Interviewer: The target is a minor tail protein, and the site is a patch of loops with short stretches of helix and strand. The binder is a nanobody, and both chains are numbered sequentially.

Target sequence: MANALYAKYKEKVLAGGVSWTGDNIKVALVDADDYTVNLAADEFLDDIASGAIIATSANLGSKTVTGGVADAANVTFTAVSGDISEALVIFKDTGTASTSPLIAYIDDADGLAVTPNGGDITVIWPDDGIFEL

Starting nanobody: EVQLVESGGGVVQPGRSLRLSCAASGFKFRHWATHWVRQAPGKGLEWIGNIYGHGDTYYNPSLKSLVTISRDDSTNTLYLQMNSLRAEDTAIYYCARGNDNKGREGDFKYWGKGTLVTVSS

Computed backbone of the complex, before any changes:
Amino acid sequence: MANALYAKYKEKVLAGGVSWTGDNIKVALVDADDYTVNLAADEFLDDIASGAIIATSANLGSKTVTGGVADAANVTFTAVSGDISEALVIFKDTGTASTSPLIAYIDDADGLAVTPNGGDITVIWPDDGIFEL
Amino acid sequence: EVQLVESGGGVVQPGRSLRLSCAASGFKFRHWATHWVRQAPGKGLEWIGNIYGHGDTYYNPSLKSLVTISRDDSTNTLYLQMNSLRAEDTAIYYCARGNDNKGREGDFKYWGKGTLVTVSS
């Protein structure tokens, strides 16, 4: 199990890149049988097989970066159907998948794995935040 | 066998709207992003956008205000809605699917025959 930042996101942070609080940051619910994560090489949303994405969230609410800790409001995926989902992928949505950077891969969260049943799925972030740089 | 068949093209006046269809078969439509691409006379291919199996859409930034892509999984049909059409929107419109099941904007392996849209006053 690994909750990790994509290396290409770390590169963008070091170069003055993605704004956690200003950008459209979303979470994808992912079927890990259809996506083998490559934290070193995967860079944009179009590196993920399209069938692996079961649902995506709206822009995360109440985003903060206090103390170098990325945090946000909990997120709900509404009316989810599809395959069993084992992971979450956090990404910036630019409106174009090839320019939408991947941020984090999370496969060790409360409630994963989850089998969608047409109802809502809620992700509750840890009290100390989503990730720290 | 993967097949993609466009329809709905024709002659339309500027400022009007038009919806194109693409009938898809021979692959798991829900598992693949499908794309719209156009080629104006004398120009190269221009990617319009795509739709993922779960329904999310991604667009060429220069066109996103003009188009909406949708899908109907019960009929395996991809749609392109175009609004406020202009003469420069005259093109052959194709639906396409990529080499792999990622949503990449180029390197398409499977193409429809295209449907011609002519915007003329």
């Amino acid at each position: 199990m690994a909750n990790a930042l994509y290396a290409k996101y770390k590169e963008k942070v070091l170069a003055g890149g993605v704004s956690w609080t200003g950008d459209n940051i979303k979470v994808a619910l992912v079927d890990a049988d259809d996506y083998t994560v490559n934290l070193a090489a995967d860079e944009f949303l179009d590196d993920i097989a399209s069938g692996a994405i079961i649902a995506t969230s709206a822009n995360l609410g109440s985003k903060t970066v206090t103390g170098g800790v990325a945090d946000a409001a909990n997120v709900t995926f509404t009316a989810v159907s599809g395959d069993i989902s084992e992971a979450l992928v956090i990404f910036k949505d630019t409106g174009t998948a090839s320019t939408s950077p991947l941020i984090a891969y999370i496969d060790d969260a409360d409630g994963l794995a989850v089998t969608p049943n047409g109802g809502d799925i809620t992700v509750i972030w840890p009290d100390d935040g989503i990730f720290e740089l | 066998e993967v097949q993609l068949v466009e329809s709905g093209g024709g002659v339309v006046q500027p400022g009007r709207s038009l919806r194109l269809s693409c009938a898809a078969s021979g692959f798991k439509f829900r598992h693949w992003a499908t794309h719209w691409v156009r080629q104006a006379p004398g120009k190269g291919l221009e990617w319009i956008g795509n739709i993922y199996g779960h329904g999310d859409t991604y667009y060429n930034p220069s066109l996103k205000s003009l188009v909406t892509i949708s899908r109907d999984d019960s009929t395996n049909t991809l749609y392109l809605q175009m609004n406020s059409l202009r003469a420069e929107d005259t093109a052959i419109y194709y639906c396409a699917r990529g080499n792999d099941n990622k949503g990449r904007e180029g390197d398409f392996k499977y193409w429809g025959k295209g449907t011609l849209v002519t915007v003329s006053s």

How do they meet?

Designer: CDR1 meets target S50 and G51, CDR2 spans target I53, T56 and the loop around T96, and CDR3 reaches the target's acidic D46 and D47. Every structure and outcome here is computed, and none is measured.

Interviewer: Consider E105M, replacing a CDR3 glutamate that hydrogen-bonds to target S98. Does it raise, lower or preserve predicted binding?

Designer: It lowers it sharply, leaving no reliable model of the complex. Methionine is a poor hydrogen-bond partner, which may explain the loss. The starting design remains the current lead.

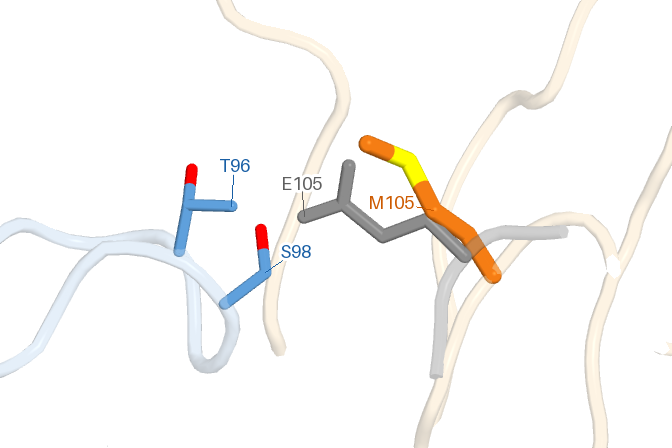
E105M near target T96 and S98, with the old side chain gray, the new one orange and target residues blue. Only one of the repeated predictions is pictured each time, with dashes for its possible hydrogen bonds; the text counts only contacts that most of the models share.

Interviewer: Binder R104, also in CDR3, rests against target D46, hydrogen-bonds to its backbone and forms salt bridges with it and D47. Does R104Y render the modelled binder less effective?

Designer: Yes, far less effective in the prediction, and its placement becomes uncertain. Neutral tyrosine probably cannot satisfy the two aspartates.

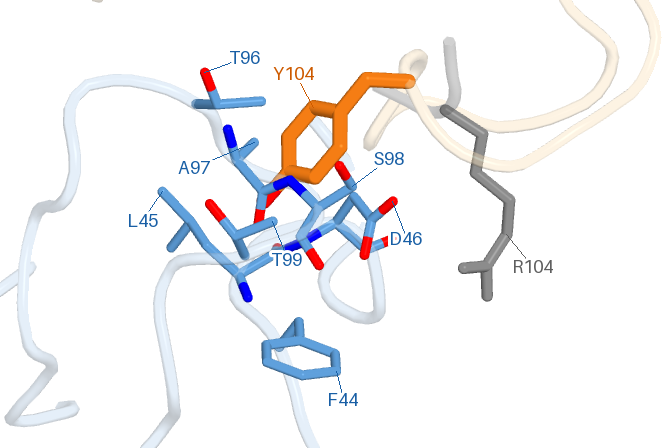
R104Y laid onto the earlier pose, near target F44, L45, D46 and S98.

Interviewer: Suppose G103Y/R104L were present, replacing that arginine and a glycine that grazes target D46. Would you expect a poorer binder?

Designer: Yes, a much poorer one is predicted, with no dependable contacts. Leucine removes the charge and tyrosine may restrict the loop, so either could be responsible.

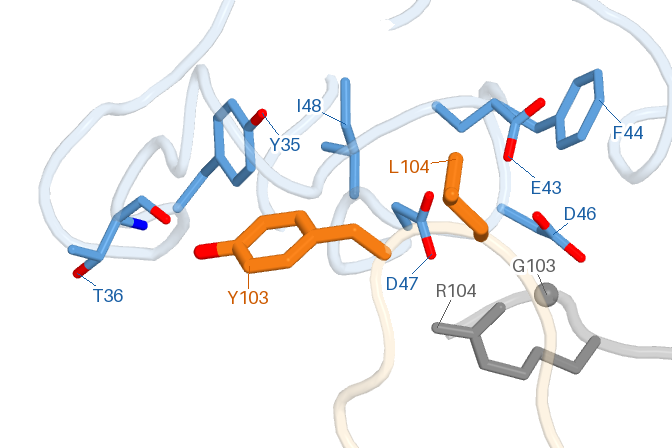
G103Y/R104L laid onto the earlier pose, near target E43, F44, D46 and D47.

Interviewer: Binder N101 lies against target A49, and its backbone hydrogen-bonds to target S50. Is N101H/G103H a stronger or weaker predicted binder than the current lead?

Designer: Far weaker, with no clear docking position. The added rings may crowd this stretch of CDR3.

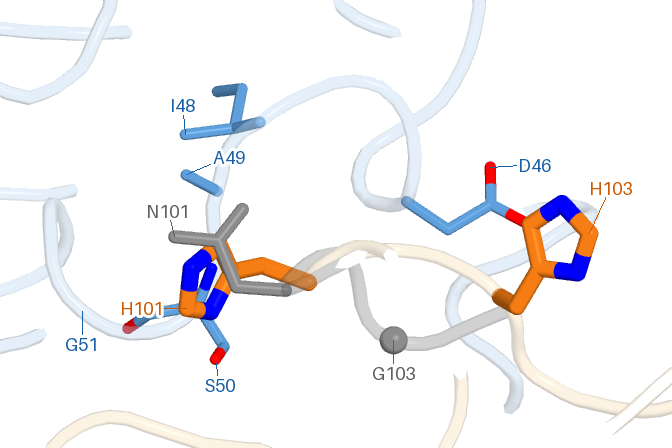
N101H/G103H laid onto the earlier pose, near target D46, A49 and S50.

Interviewer: Consider N101W/E105N, changing the residues that meet target A49, S50 and S98. Does computed binding rise, fall or hold?

Designer: It falls steeply, and the bound arrangement is unresolved. Tryptophan may be too bulky, or asparagine too short to reach target S98.

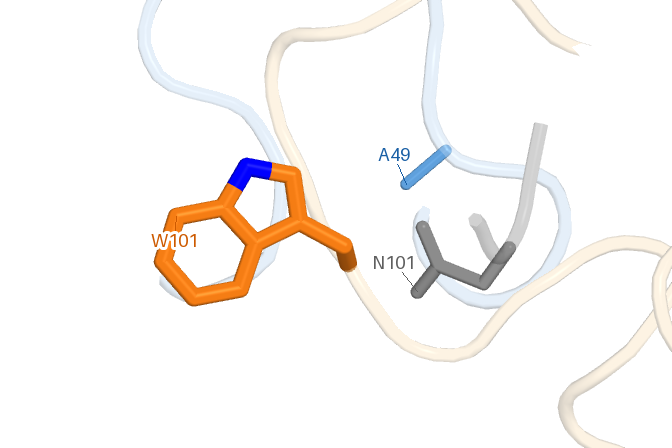
N101W beside target A49.

Interviewer: Does R104N, replacing the partner of target D46 and D47, make the modelled binder less effective?

Designer: Yes, predicted binding is much worse, and no trustworthy complex emerges. Asparagine can hydrogen-bond but is short and neutral, suggesting that polarity alone is insufficient here.

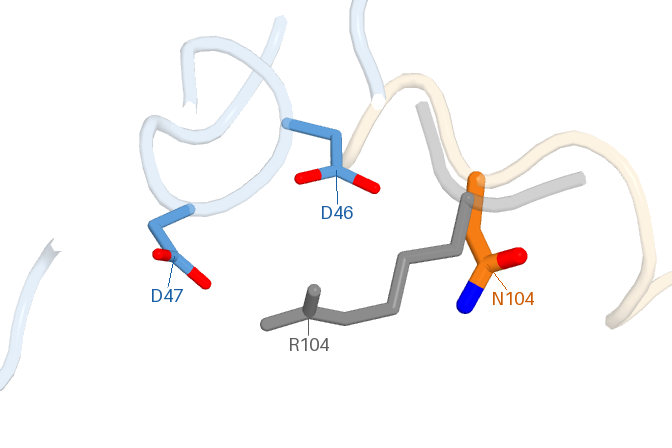
R104N beside target D46 and D47.

Interviewer: In CDR1, H31 hydrogen-bonds through its backbone to target S50 and G51. Suppose H31K were present. Would predicted binding be poorer?

Designer: No, better, and this variant becomes the current lead. Lysine keeps those bonds and adds salt bridges to target D34 and D83. Its reach and positive charge plausibly suit this acidic edge of the site.

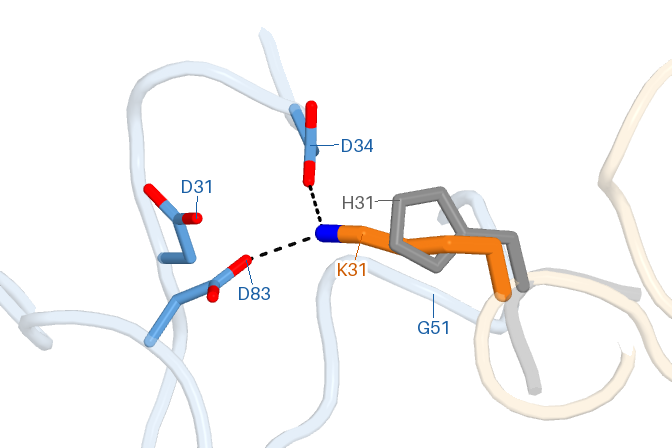
H31K with target D31, D34, G51 and D83.

Interviewer: In CDR2, H54 touches target I53 and I54 and hydrogen-bonds to the I53 backbone. Is H54Y/R104N, which also replaces the salt-bridging arginine, predicted to be stronger or weaker than the current lead?

Designer: Much weaker, without a credible placement. R104N already does similar damage alone, so this says little about the tyrosine.

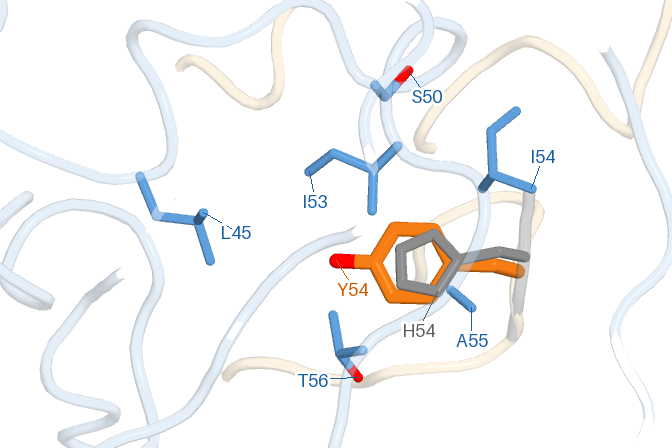
H54Y with target I53, I54, A55 and T56.

Interviewer: Consider Y52W/R104K. Y52 in CDR2 sits against target S50 and I53, while binder R104 pairs with the aspartates. Is predicted binding raised, lowered or preserved?

Designer: Greatly lowered, and the model is too uncertain to show contacts. Lysine keeps the charge, so the larger tryptophan is the likelier cause, though this pair cannot establish that.

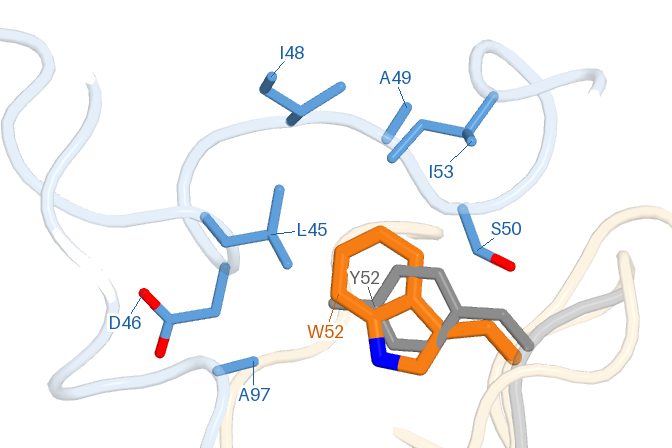
Y52W with target L45, S50, I53 and A97.

Interviewer: R30 in CDR1 only brushes target S81. Does R30I/Y52W, replacing it and that same tyrosine, render the modelled binder less effective?

Designer: Yes, far less effective by prediction. Binder I30 makes no lasting contact, while W52 keeps the tyrosine's partners and adds target L45, D46 and A97. However, binder K31 loses its bond to target S50, and binder W47 and Y58 lose their packing against target T96 and G95, respectively. The larger ring may gain contacts by displacing its neighbours, although R30I could contribute.

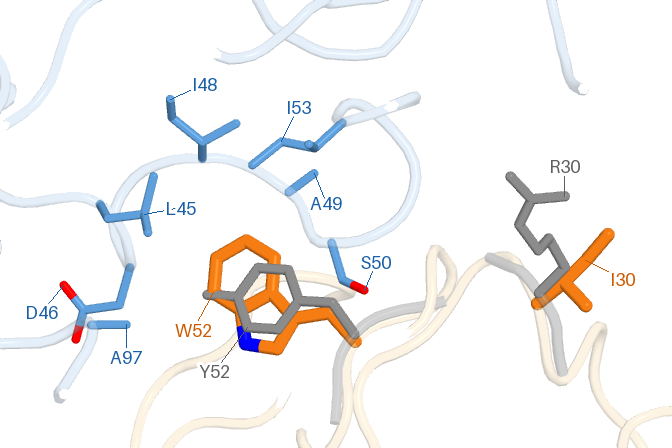
R30I/Y52W with target L45, D46, S50, I53 and A97.

Interviewer: Suppose N99E/N101D were present in CDR3. N99 has no stable contact, and N101 meets target A49 and S50. Would the expected binding be poorer?

Designer: No, better, so both replacements join H31K in the current lead. Binder E99 has no stable contact either. Binder D101 keeps the packing against target A49 and the backbone-to-backbone bond with S50, but loses its other bond to S50. In CDR2, Y52 now reaches target A97, and the G53 backbone bonds to target S50. The nanobody may seat itself a little differently, but the contacts do not show which replacement helps.

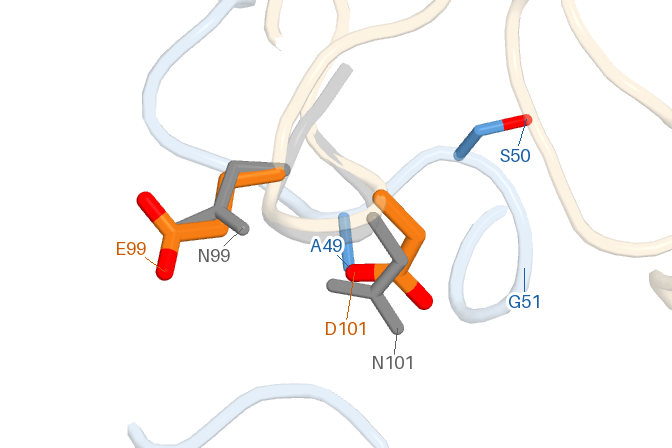
N99E/N101D with target A49, S50 and G51.

Interviewer: D101W/G103K replaces that aspartate beside target A49 and the glycine skimming target D46. Is it a stronger or weaker computed binder than the current lead?

Designer: Far weaker, with no convincing bound structure. As before, large side chains at these positions may distort or crowd the loop.

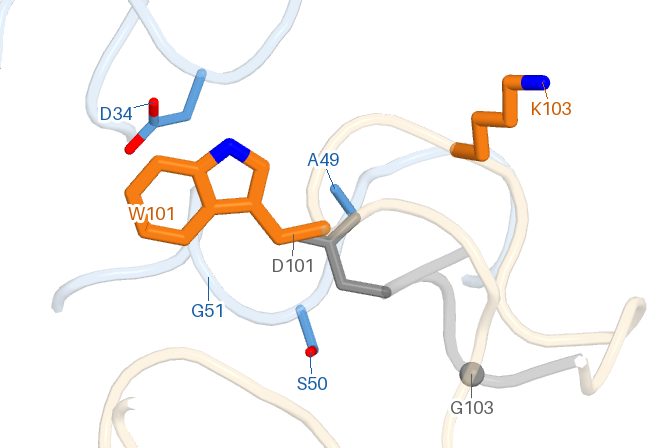
D101W/G103K with target D34, A49, S50 and G51.

Interviewer: Consider K28S/R104K. K28 in CDR1 has no persistent contact, and binder R104 still holds target D46 and D47. Does this raise, lower or preserve predicted binding?

Designer: It raises it, and both replacements carry forward. Binder K104 keeps the salt bridges, the packing and the bond to the target D46 backbone, consistent with positive charge being what matters. Binder S28 finds no regular partner, and K31 loses its backbone bond to target S50. These contacts do not explain the gain, and neither replacement can take sole credit.

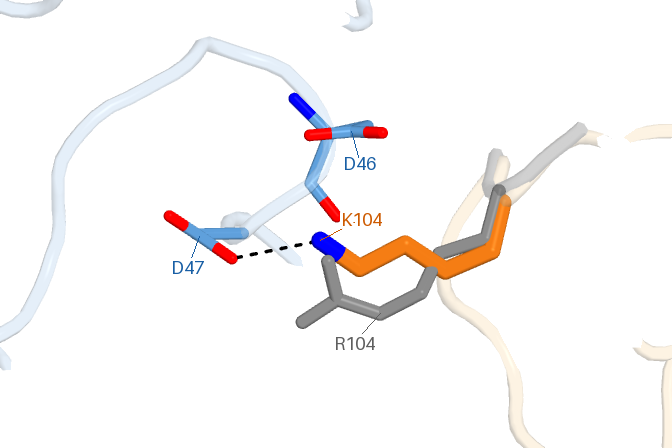
R104K beside target D46 and D47.

Interviewer: Binder H54 now lies along target I53 through T56, still bonded to the I53 backbone, while binder E105 touches and hydrogen-bonds to target S98. Does H54F/E105T make the modelled binder less effective?

Designer: Yes, predicted binding drops a long way. Phenylalanine still touches target I53, I54 and T56 but cannot make the hydrogen bond. Threonine only grazes target D46 and S98, and binder K104 loses its bond to the D46 backbone. Losing polar anchors in both loops is a likely cause.

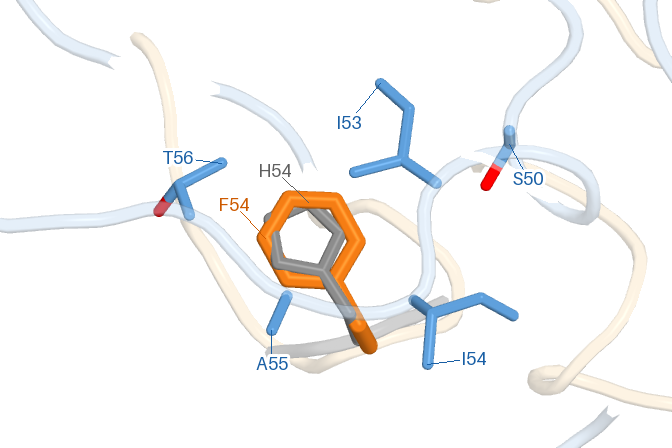
H54F with target I53, I54, A55 and T56.

Interviewer: Suppose Y52W/D101N were present. The tyrosine touches target S50, I53 and A97, and the aspartate meets target A49 and S50. Would you predict a poorer binder?

Designer: Yes, a far poorer one is predicted. Tryptophan adds target L45 and D46, while asparagine keeps the backbone bond to target S50 but loses A49. Binder K31 gains a salt bridge to target D34 but loses its bond to G51, and binder W47 leaves target T96. Again, the bigger ring may be unsettling the surrounding interface.

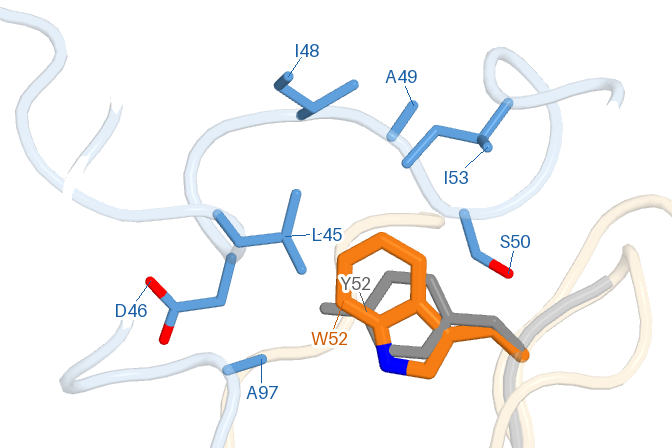
Y52W with target L45, D46, A49, S50 and I53.

Interviewer: Which variant ranks highest overall?

Designer: The one carrying K28S/H31K/N99E/N101D/R104K. Its predicted binding is far better than the starting design's, and its interface is modelled with confidence.

Its sequence: EVQLVESGGGVVQPGRSLRLSCAASGFSFRKWATHWVRQAPGKGLEWIGNIYGHGDTYYNPSLKSLVTISRDDSTNTLYLQMNSLRAEDTAIYYCARGEDDKGKEGDFKYWGKGTLVTVSS

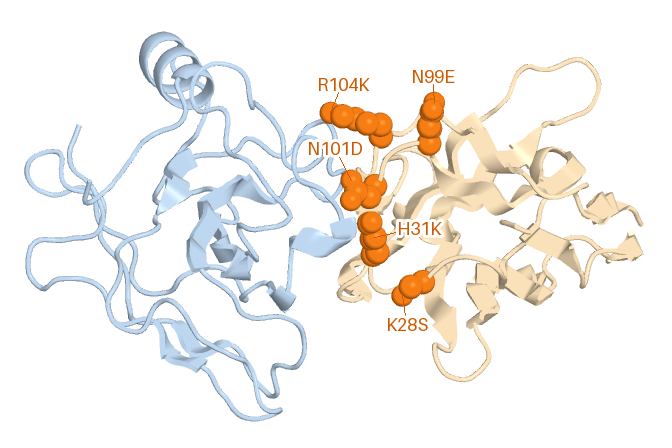
The whole final complex, with the target pale blue, the binder pale orange and side chains that differ from the start as orange spheres.

Interviewer: What does this target want from a binder?

Designer: In CDR3, the predictions favor a positive side chain at 104 for target D46 and D47, and glutamate at 105 for target S98. They also favor glycine at 103 and a compact residue at 101, with aspartate doing best alongside binder E99.

In CDR1 they favor lysine at 31, although its salt bridges are absent from the final model, which keeps its backbone bond to target G51. In CDR2 they favor tyrosine at 52 and histidine at 54, which both packs and hydrogen-bonds.

Other contacts look worth keeping, though no variant tests them. The backbones of binder A33 and G53 bond to target S50, binder D56 bonds to target T56, and binder W47, Y58 and Y59 hold the target loop around T96.

The predictions argue against neutral residues at binder positions 104 and 105. They also disfavor tryptophan at 52 and bulk at 101 or 103, though that evidence comes only from paired replacements.